# A minibinder against a bacterial BFN domain

The target is a bacterial BFN domain-containing protein, possibly just one domain of it. The site spans several strands, an adjacent helix and a long C-terminal tail of loops and short helices.

Target sequence: MMVEVYVAGLSLDPQTNQFVVILREKSEGKRFLPIWIGPFEANAIAIALEKIDIGRPLTHDLMKNIIEALDAKVEKVFIHSLKENTFYATIYINIDDKTLEVDSRPSDAMALALRTNSPIYVDSKLIEEAGFVEEYSAEEELTKLLQDLNPDEFKKQ

The starting minibinder, 79 residues long: MRGLPYRVKSFALSKEAPDGRRVYAFINENKLDIYVQKPNGRPKLVYSKEAEYTEEDMEFFARNFDRVVEIVLEKVDER

Predicted structure:
Amino acid sequence: MMVEVYVAGLSLDPQTNQFVVILREKSEGKRFLPIWIGPFEANAIAIALEKIDIGRPLTHDLMKNIIEALDAKVEKVFIHSLKENTFYATIYINIDDKTLEVDSRPSDAMALALRTNSPIYVDSKLIEEAGFVEEYSAEEELTKLLQDLNPDEFKKQ
Amino acid sequence: MRGLPYRVKSFALSKEAPDGRRVYAFINENKLDIYVQKPNGRPKLVYSKEAEYTEEDMEFFARNFDRVVEIVLEKVDER
Repeated sequence: MMVEVYVAGLSLDPQTNQFVVILREKSEGKRFLPIWIGPFEANAIAIALEKIDIGRPLTHDLMKNIIEALDAKVEKVFIHSLKENTFYATIYINIDDKTLEVDSRPSDAMALALRTNSPIYVDSKLIEEAGFVEEYSAEEELTKLLQDLNPDEFKKQ
Repeated sequence: MRGLPYRVKSFALSKEAPDGRRVYAFINENKLDIYVQKPNGRPKLVYSKEAEYTEEDMEFFARNFDRVVEIVLEKVDER
């Protein structure tokens, strides 16, 4: 089953210098799925998120332009499985009353979807099994104990 | 490793403990959330704090994440 998500943003993993795409449910669910990606992949997504005009088509802009030149349309992208810490995606392309399924890395699928304004889905089992819930779960006593990390609550101001 | 066309305003951290559990943290300018995931389990939120964090605060947290992981797991085990 498909759950519609959106790219909520990018985070940096400062220990590995990788980036993390945060995918959130579009509905009122409070689940999100973090996906670690490389810096080049993150850059392609960031350019689309911020609508930065480079002045020339980059790779994913060229992918969009080629699809449009063939009178085709990106219907949706679907992130559907996780195997050995690798997420897999499919790009669905409509052409001539047919739907083509193209295997893709999630990063490329998302970068394309953002440029084509196409919906992004994740498999419901993925978000159920690997999803993060932002809802507080009554671990309030840990708050007091983590204050031991304080000098000034992580140097809060 | 390369600068993005915009500033990233949040960190995501992950570390696997020797016992196979994994600790995740997400910190931005407003919030710090920490999750623990058992092997073959889903991540469970174990800590959430809303505060004003500067980039320096976030960098300090990241540098000390190994110690955060130890503290978090120790306290979770005391329950």

Each step tests one or more replacements in the binder against the incumbent, the best design so far. All structures and changes in binding come from computation, not from measurement.

## The strand pairing and its surroundings

Step 1 combines Ala12Tyr, Lys49Val and Phe61Leu, and computed binding goes down sharply. Binder residue 12, in the first strand, keeps its backbone hydrogen bond to target Leu12 and its packing on Val20. The tyrosine also reaches target Trp36, but binder Ser14 loses that contact, which suggests crowding. Val49 makes no steady contact and Leu61 gains target Phe154, so the cause remains uncertain.

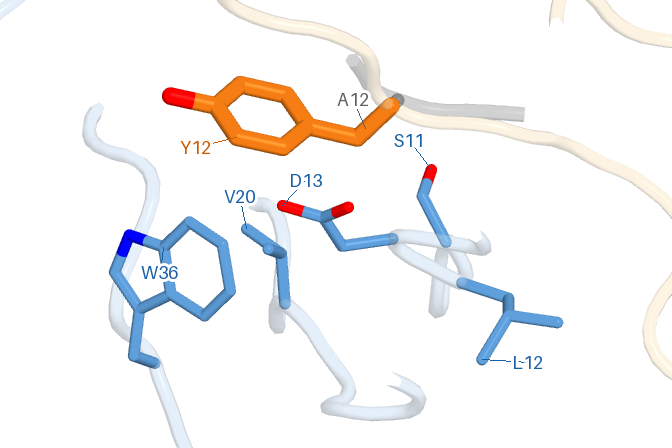
Ala12Tyr near target Leu12, Val20 and Trp36, with the old side chain gray, the new one orange and target residues blue. These views use one predicted model apiece and draw its polar contacts as dashes; the text counts only contacts that most of the models share.

Step 2, Lys75Arg in the binder's helix, leaves computed binding about level. Lysine lies against target Leu142 and Leu145; arginine lies against Leu145 and Leu146 and hydrogen-bonds to the Asp148 backbone. One long, positive side chain seems to serve much like the other.

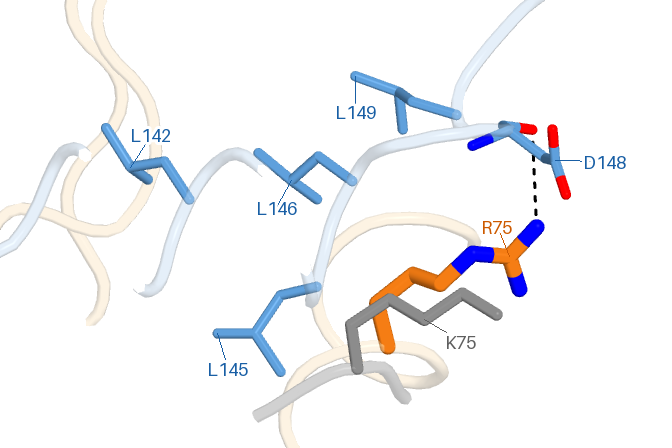
Lys75Arg beside target Leu142, Leu145, Leu146 and Asp148.

With Gly3Arg and Val8Phe, step 3 is predicted to bind worse. In the binder's opening loop, Arg3 gives up glycine's faint contact with target Asn43. Phe8 keeps valine's partners, target Ser11, Leu12 and Phe19, and adds Leu10. These contacts do not explain the loss.

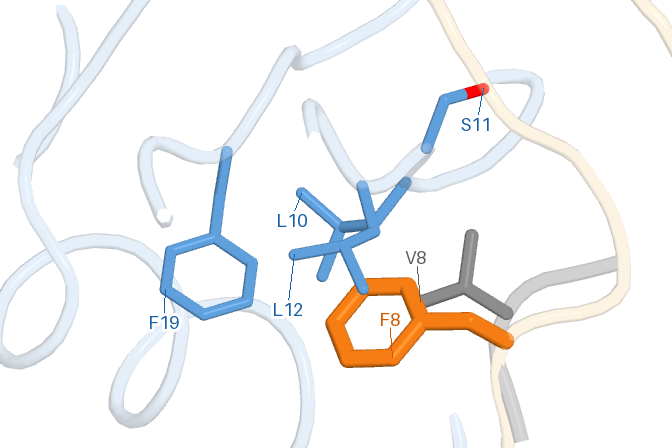
Val8Phe among target Leu10, Ser11, Leu12 and Phe19.

Step 4 is Ser10Tyr, and the design is predicted to bind far worse. The serine hydrogen-bonds to target Ser11 while its backbone pairs with Leu12. With tyrosine, no reliable binding arrangement emerges. A large ring probably cannot fit where the two strands approach so closely.

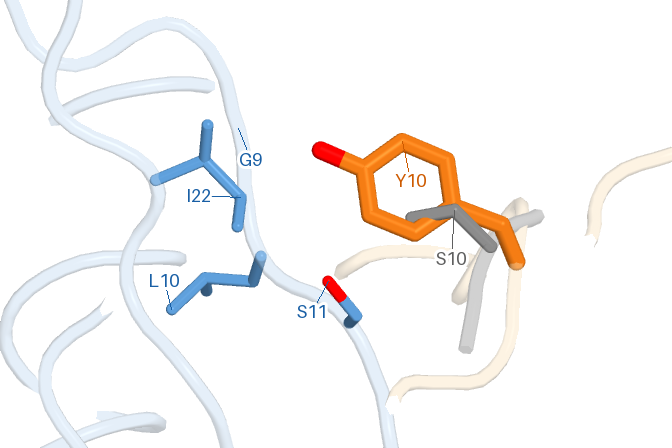
Ser10Tyr near target Gly9, Leu10, Ser11 and Ile22.

In step 5, Tyr35Val, computed binding goes down steeply. From the binder's third strand, tyrosine packs against target Phe32, Phe132 and Val133 and hydrogen-bonds to the Val133 backbone. The valine variant cannot be placed confidently, plausibly because valine has neither the ring's reach nor its hydroxyl.

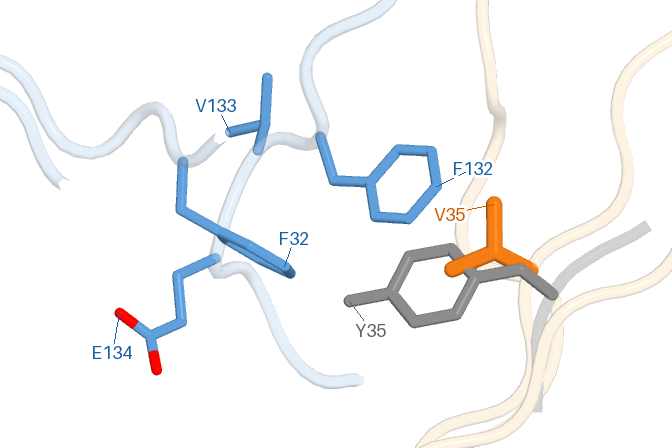
Tyr35Val beside target Phe32, Phe132 and Val133.

## The target's tail and aromatic patch

Step 6 brings Arg2Ala, Lys49Arg and Lys75Gly, and the design is predicted to bind better. Ala2 drops a marginal contact with target Phe19. Arg49, in the fourth strand, forms a salt bridge with target Asp152 where lysine had no steady partner, and Gly75 only grazes target Leu145 and Leu146. The salt bridge may help, but no replacement is tested alone. All three enter the incumbent.

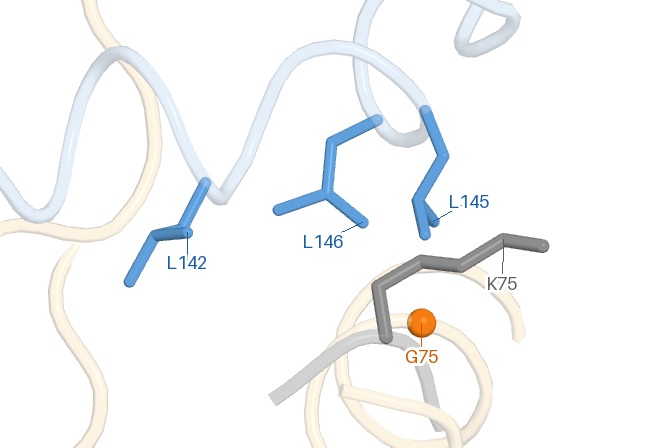
Lys75Gly opposite target Leu142, Leu145 and Leu146.

After Tyr6Asn and Tyr24Gly in step 7, computed binding goes down a long way. Binder Tyr6 rests on target Leu10, Ala46 and Glu50, and Tyr24 on target Trp36 and Phe132. Without both rings, the complex is too uncertain to interpret. Lost packing is a likely cause, though either site could be responsible.

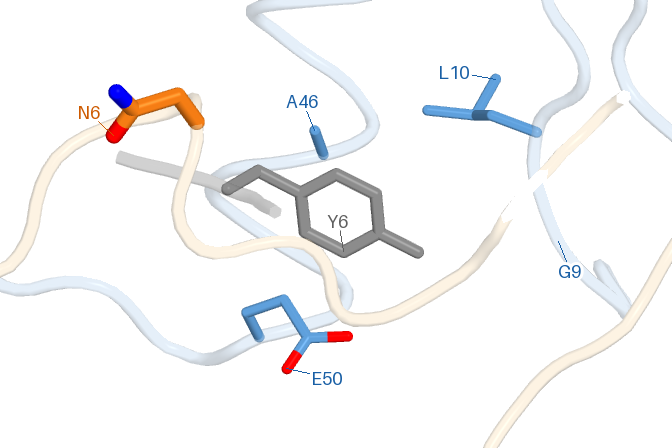
Tyr6Asn near target Leu10, Ala46 and Glu50.

Step 8 pairs Tyr35Gly with Arg49Gln and is predicted to bind worse. Glycine retains only a trace of contact with target Phe132, glutamine loses the salt bridge to target Asp152, and the binder shifts. This fits the need for tyrosine suggested by step 5, although Gln49 may contribute.

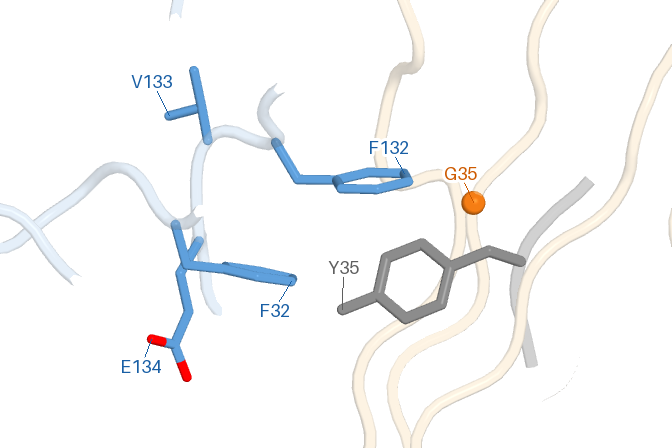
Tyr35Gly beside target Phe32, Phe132 and Val133.

Computed binding goes down with Pro43Lys in step 9. Like proline, lysine packs on target Phe132, and it adds a hydrogen bond to the Ala130 backbone. However, binder Ser14 and Tyr24 both lose target Trp36. Proline's rigidity may hold this loop in a shape that seats the neighboring sheet.

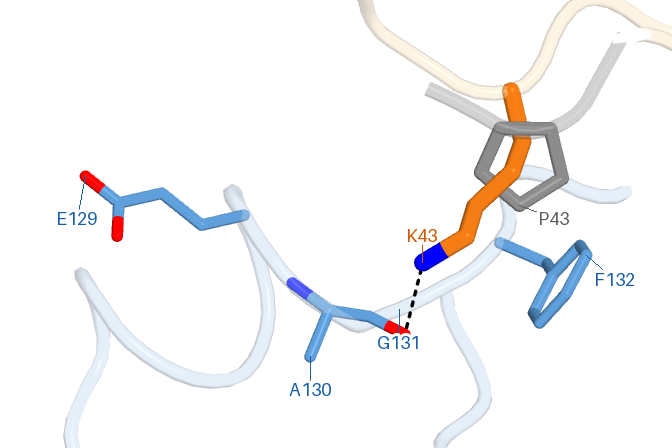
Pro43Lys next to target Ala130 and Phe132.

Step 10, Phe11Ile with Arg42Phe, is predicted to bind much worse. In the first strand, Phe11 covers target Leu12 and Pro14, whereas isoleucine reaches only Pro14. At loop position 42, a hydrogen bond to the target's Glu128 backbone gives way to a ring against Glu128 and Glu129. That acidic surface probably suits arginine better, but both replacements could be costly.

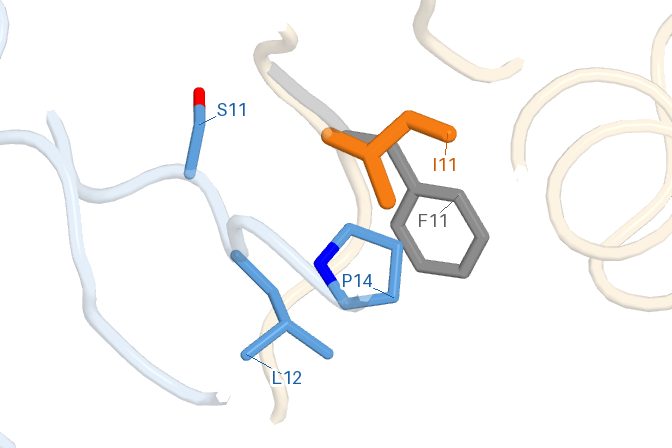
Phe11Ile beside target Ser11, Leu12 and Pro14.

Step 11 makes Tyr24Phe, Arg49Glu and Tyr53Phe, and computed binding holds roughly steady. Phe24 keeps target Trp36 and Phe132, suggesting that the ring matters more than the hydroxyl. Glu49 trades the bridge to target Asp152 for contacts with Phe154 and Lys156, so that bridge appears replaceable. Phe53 leaves target Lys155 and just brushes Glu153.

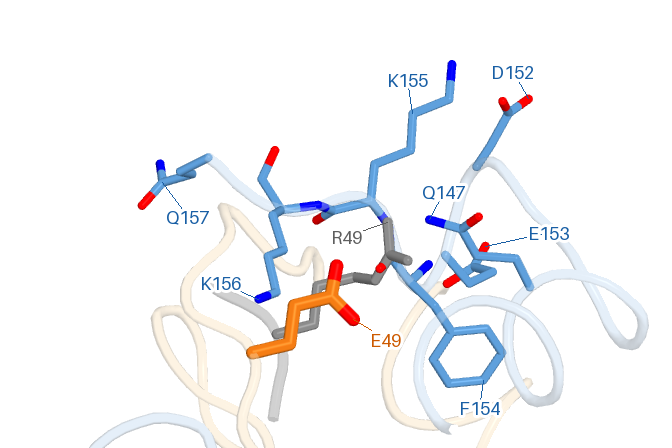
Arg49Glu near target Asp152, Phe154 and Lys156.

With Met1Asn, Tyr35Asp and Pro43Arg in step 12, computed binding goes down. Asn1 loses a slight touch on target Pro39. Asp35 keeps only target Phe32, and Arg43 leaves Phe132 to hydrogen-bond with the Phe32 backbone. The binder moves, and its Tyr24 and Phe26 also lose Phe132. Uncovering this aromatic patch probably explains the decline.

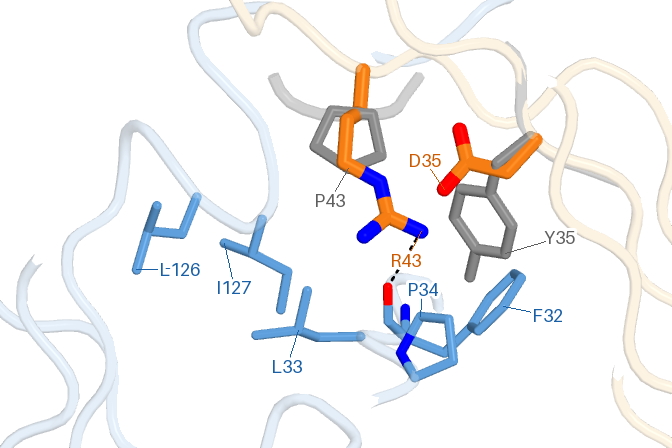
Pro43Arg and Tyr35Asp near target Phe32, Leu33 and Pro34, with the old binder overlaid on the new pose.

## The first strand and the binder's helix

Step 13, Ser14Arg, is predicted to bind better and becomes the incumbent. Both residues contact target Trp36 from the first strand. No new partner appears, but arginine can lay its long chain and flat, positive tip against a tryptophan ring, which may account for the gain.

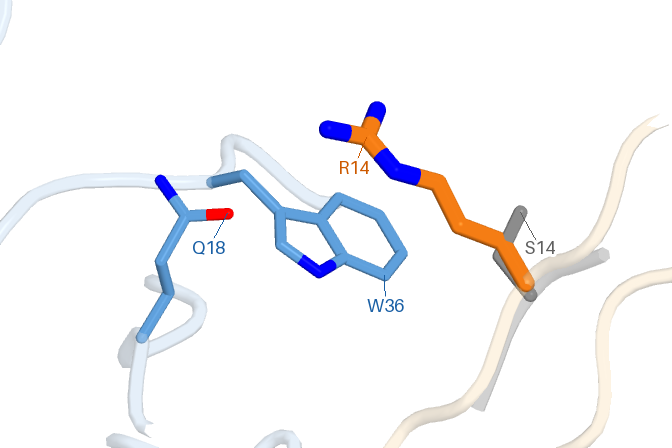
Ser14Arg near target Gln18 and Trp36.

Step 14 combines Phe11Ile with Gly75Arg, and the design is predicted to bind worse. Isoleucine again loses target Leu12. Arg75 packs on target Leu145, which glycine scarcely reaches, while binder Phe60 loses target Phe154. Two declines involving Ile11 argue for phenylalanine there, though neither isolates it.

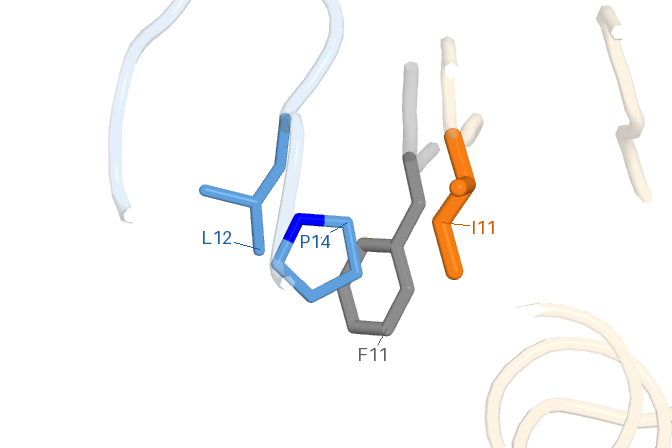
Phe11Ile against target Leu12 and Pro14.

Glu59Met, in step 15, makes little difference to computed binding. Neither side chain at this helix position has a steady target contact, so the added hydrophobic surface presumably goes unused.

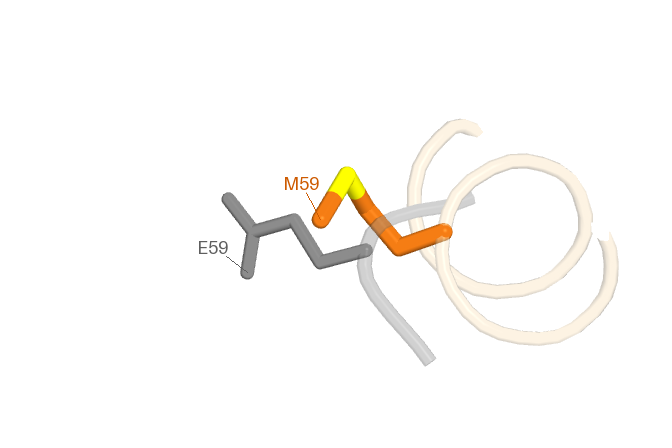
Glu59Met, with no target residue close enough to draw.

Step 16 introduces Lys44Val and Phe60Glu, and computed binding goes up. Val44 packs on target Glu139, where lysine had no steady contact, and binder Leu45 gains a backbone hydrogen bond to target Thr143. Glu60 gives up target Phe154 but stays against Lys155. Valine's preference for strands and glutamate's complementary charge are both plausible contributors. Both replacements join the incumbent.

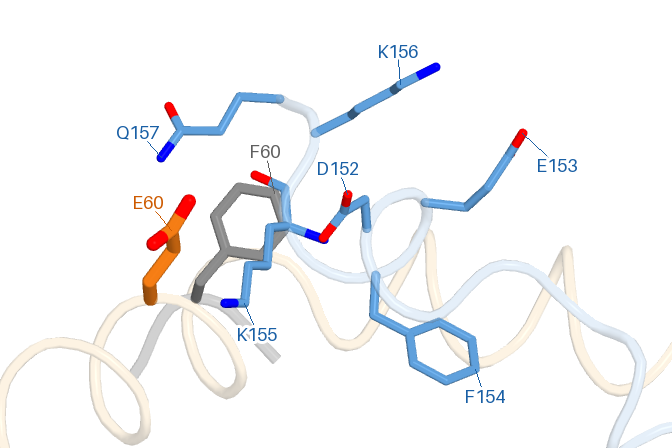
Phe60Glu near target Phe154 and Lys155.

For step 17, Ala12Ser, Leu45Ile and Arg49Gln, computed binding is essentially unchanged. Ser12 preserves alanine's contacts and adds hydrogen bonds to target Ser11. Ile45 loses target Tyr136 and Thr143. Gln49 barely reaches target Gln147, replacing an arginine that by now rests on Pro151 rather than bridging to Asp152. Gains and losses may cancel, and the incumbent stays.

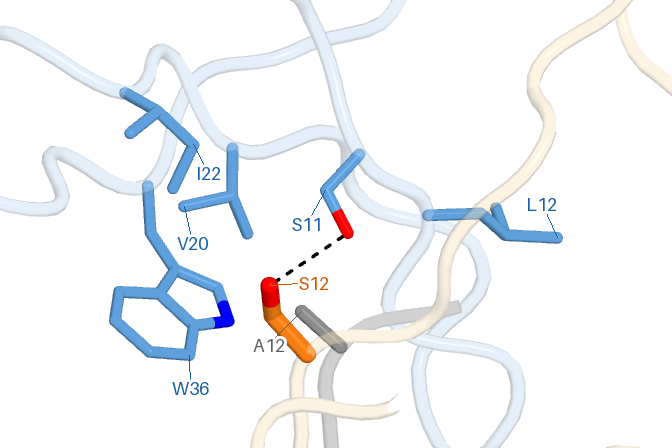
Ala12Ser among target Ser11, Leu12, Val20 and Trp36.

## What the target asks of a binder

The best design comes from step 16 and carries Arg2Ala, Ser14Arg, Lys44Val, Lys49Arg, Phe60Glu and Lys75Gly. It is predicted to bind far better than the start, with a confidently modelled interface.

Final sequence: MAGLPYRVKSFALRKEAPDGRRVYAFINENKLDIYVQKPNGRPVLVYSREAEYTEEDMEEFARNFDRVVEIVLEGVDER

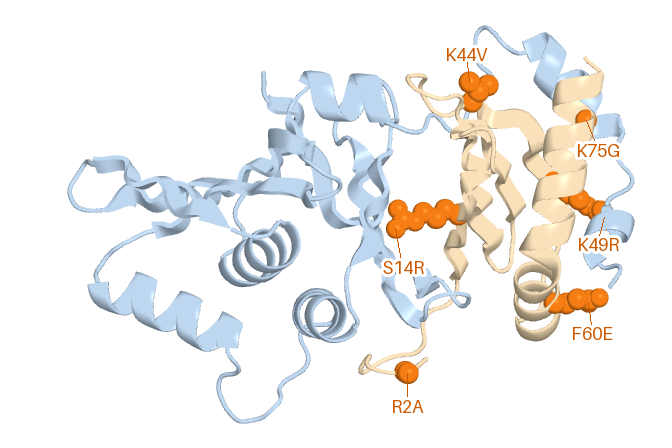
The final complex, with the target pale blue, the binder pale orange and side chains that differ from the start as orange spheres.

The predictions favor a binder strand paired with target Leu12, with serine at position 10 and, less certainly, phenylalanine at 11 and a small residue at 12. They also favor covering the target's Phe32, Trp36 and Phe132 patch. Binder Tyr35, Pro43 and Arg14 have the clearest support there, alongside aromatic rings at 24 and 26, the latter untested.

Evidence for binder Tyr6, Arg42, Val44, Glu60 and Gly75 comes only from combined replacements, and position 49 appears to tolerate several polar side chains. The predictions discourage bulk at the strand pairing, removing rings from the aromatic patch, and trading Pro43 for a long, flexible side chain, even one that adds a hydrogen bond.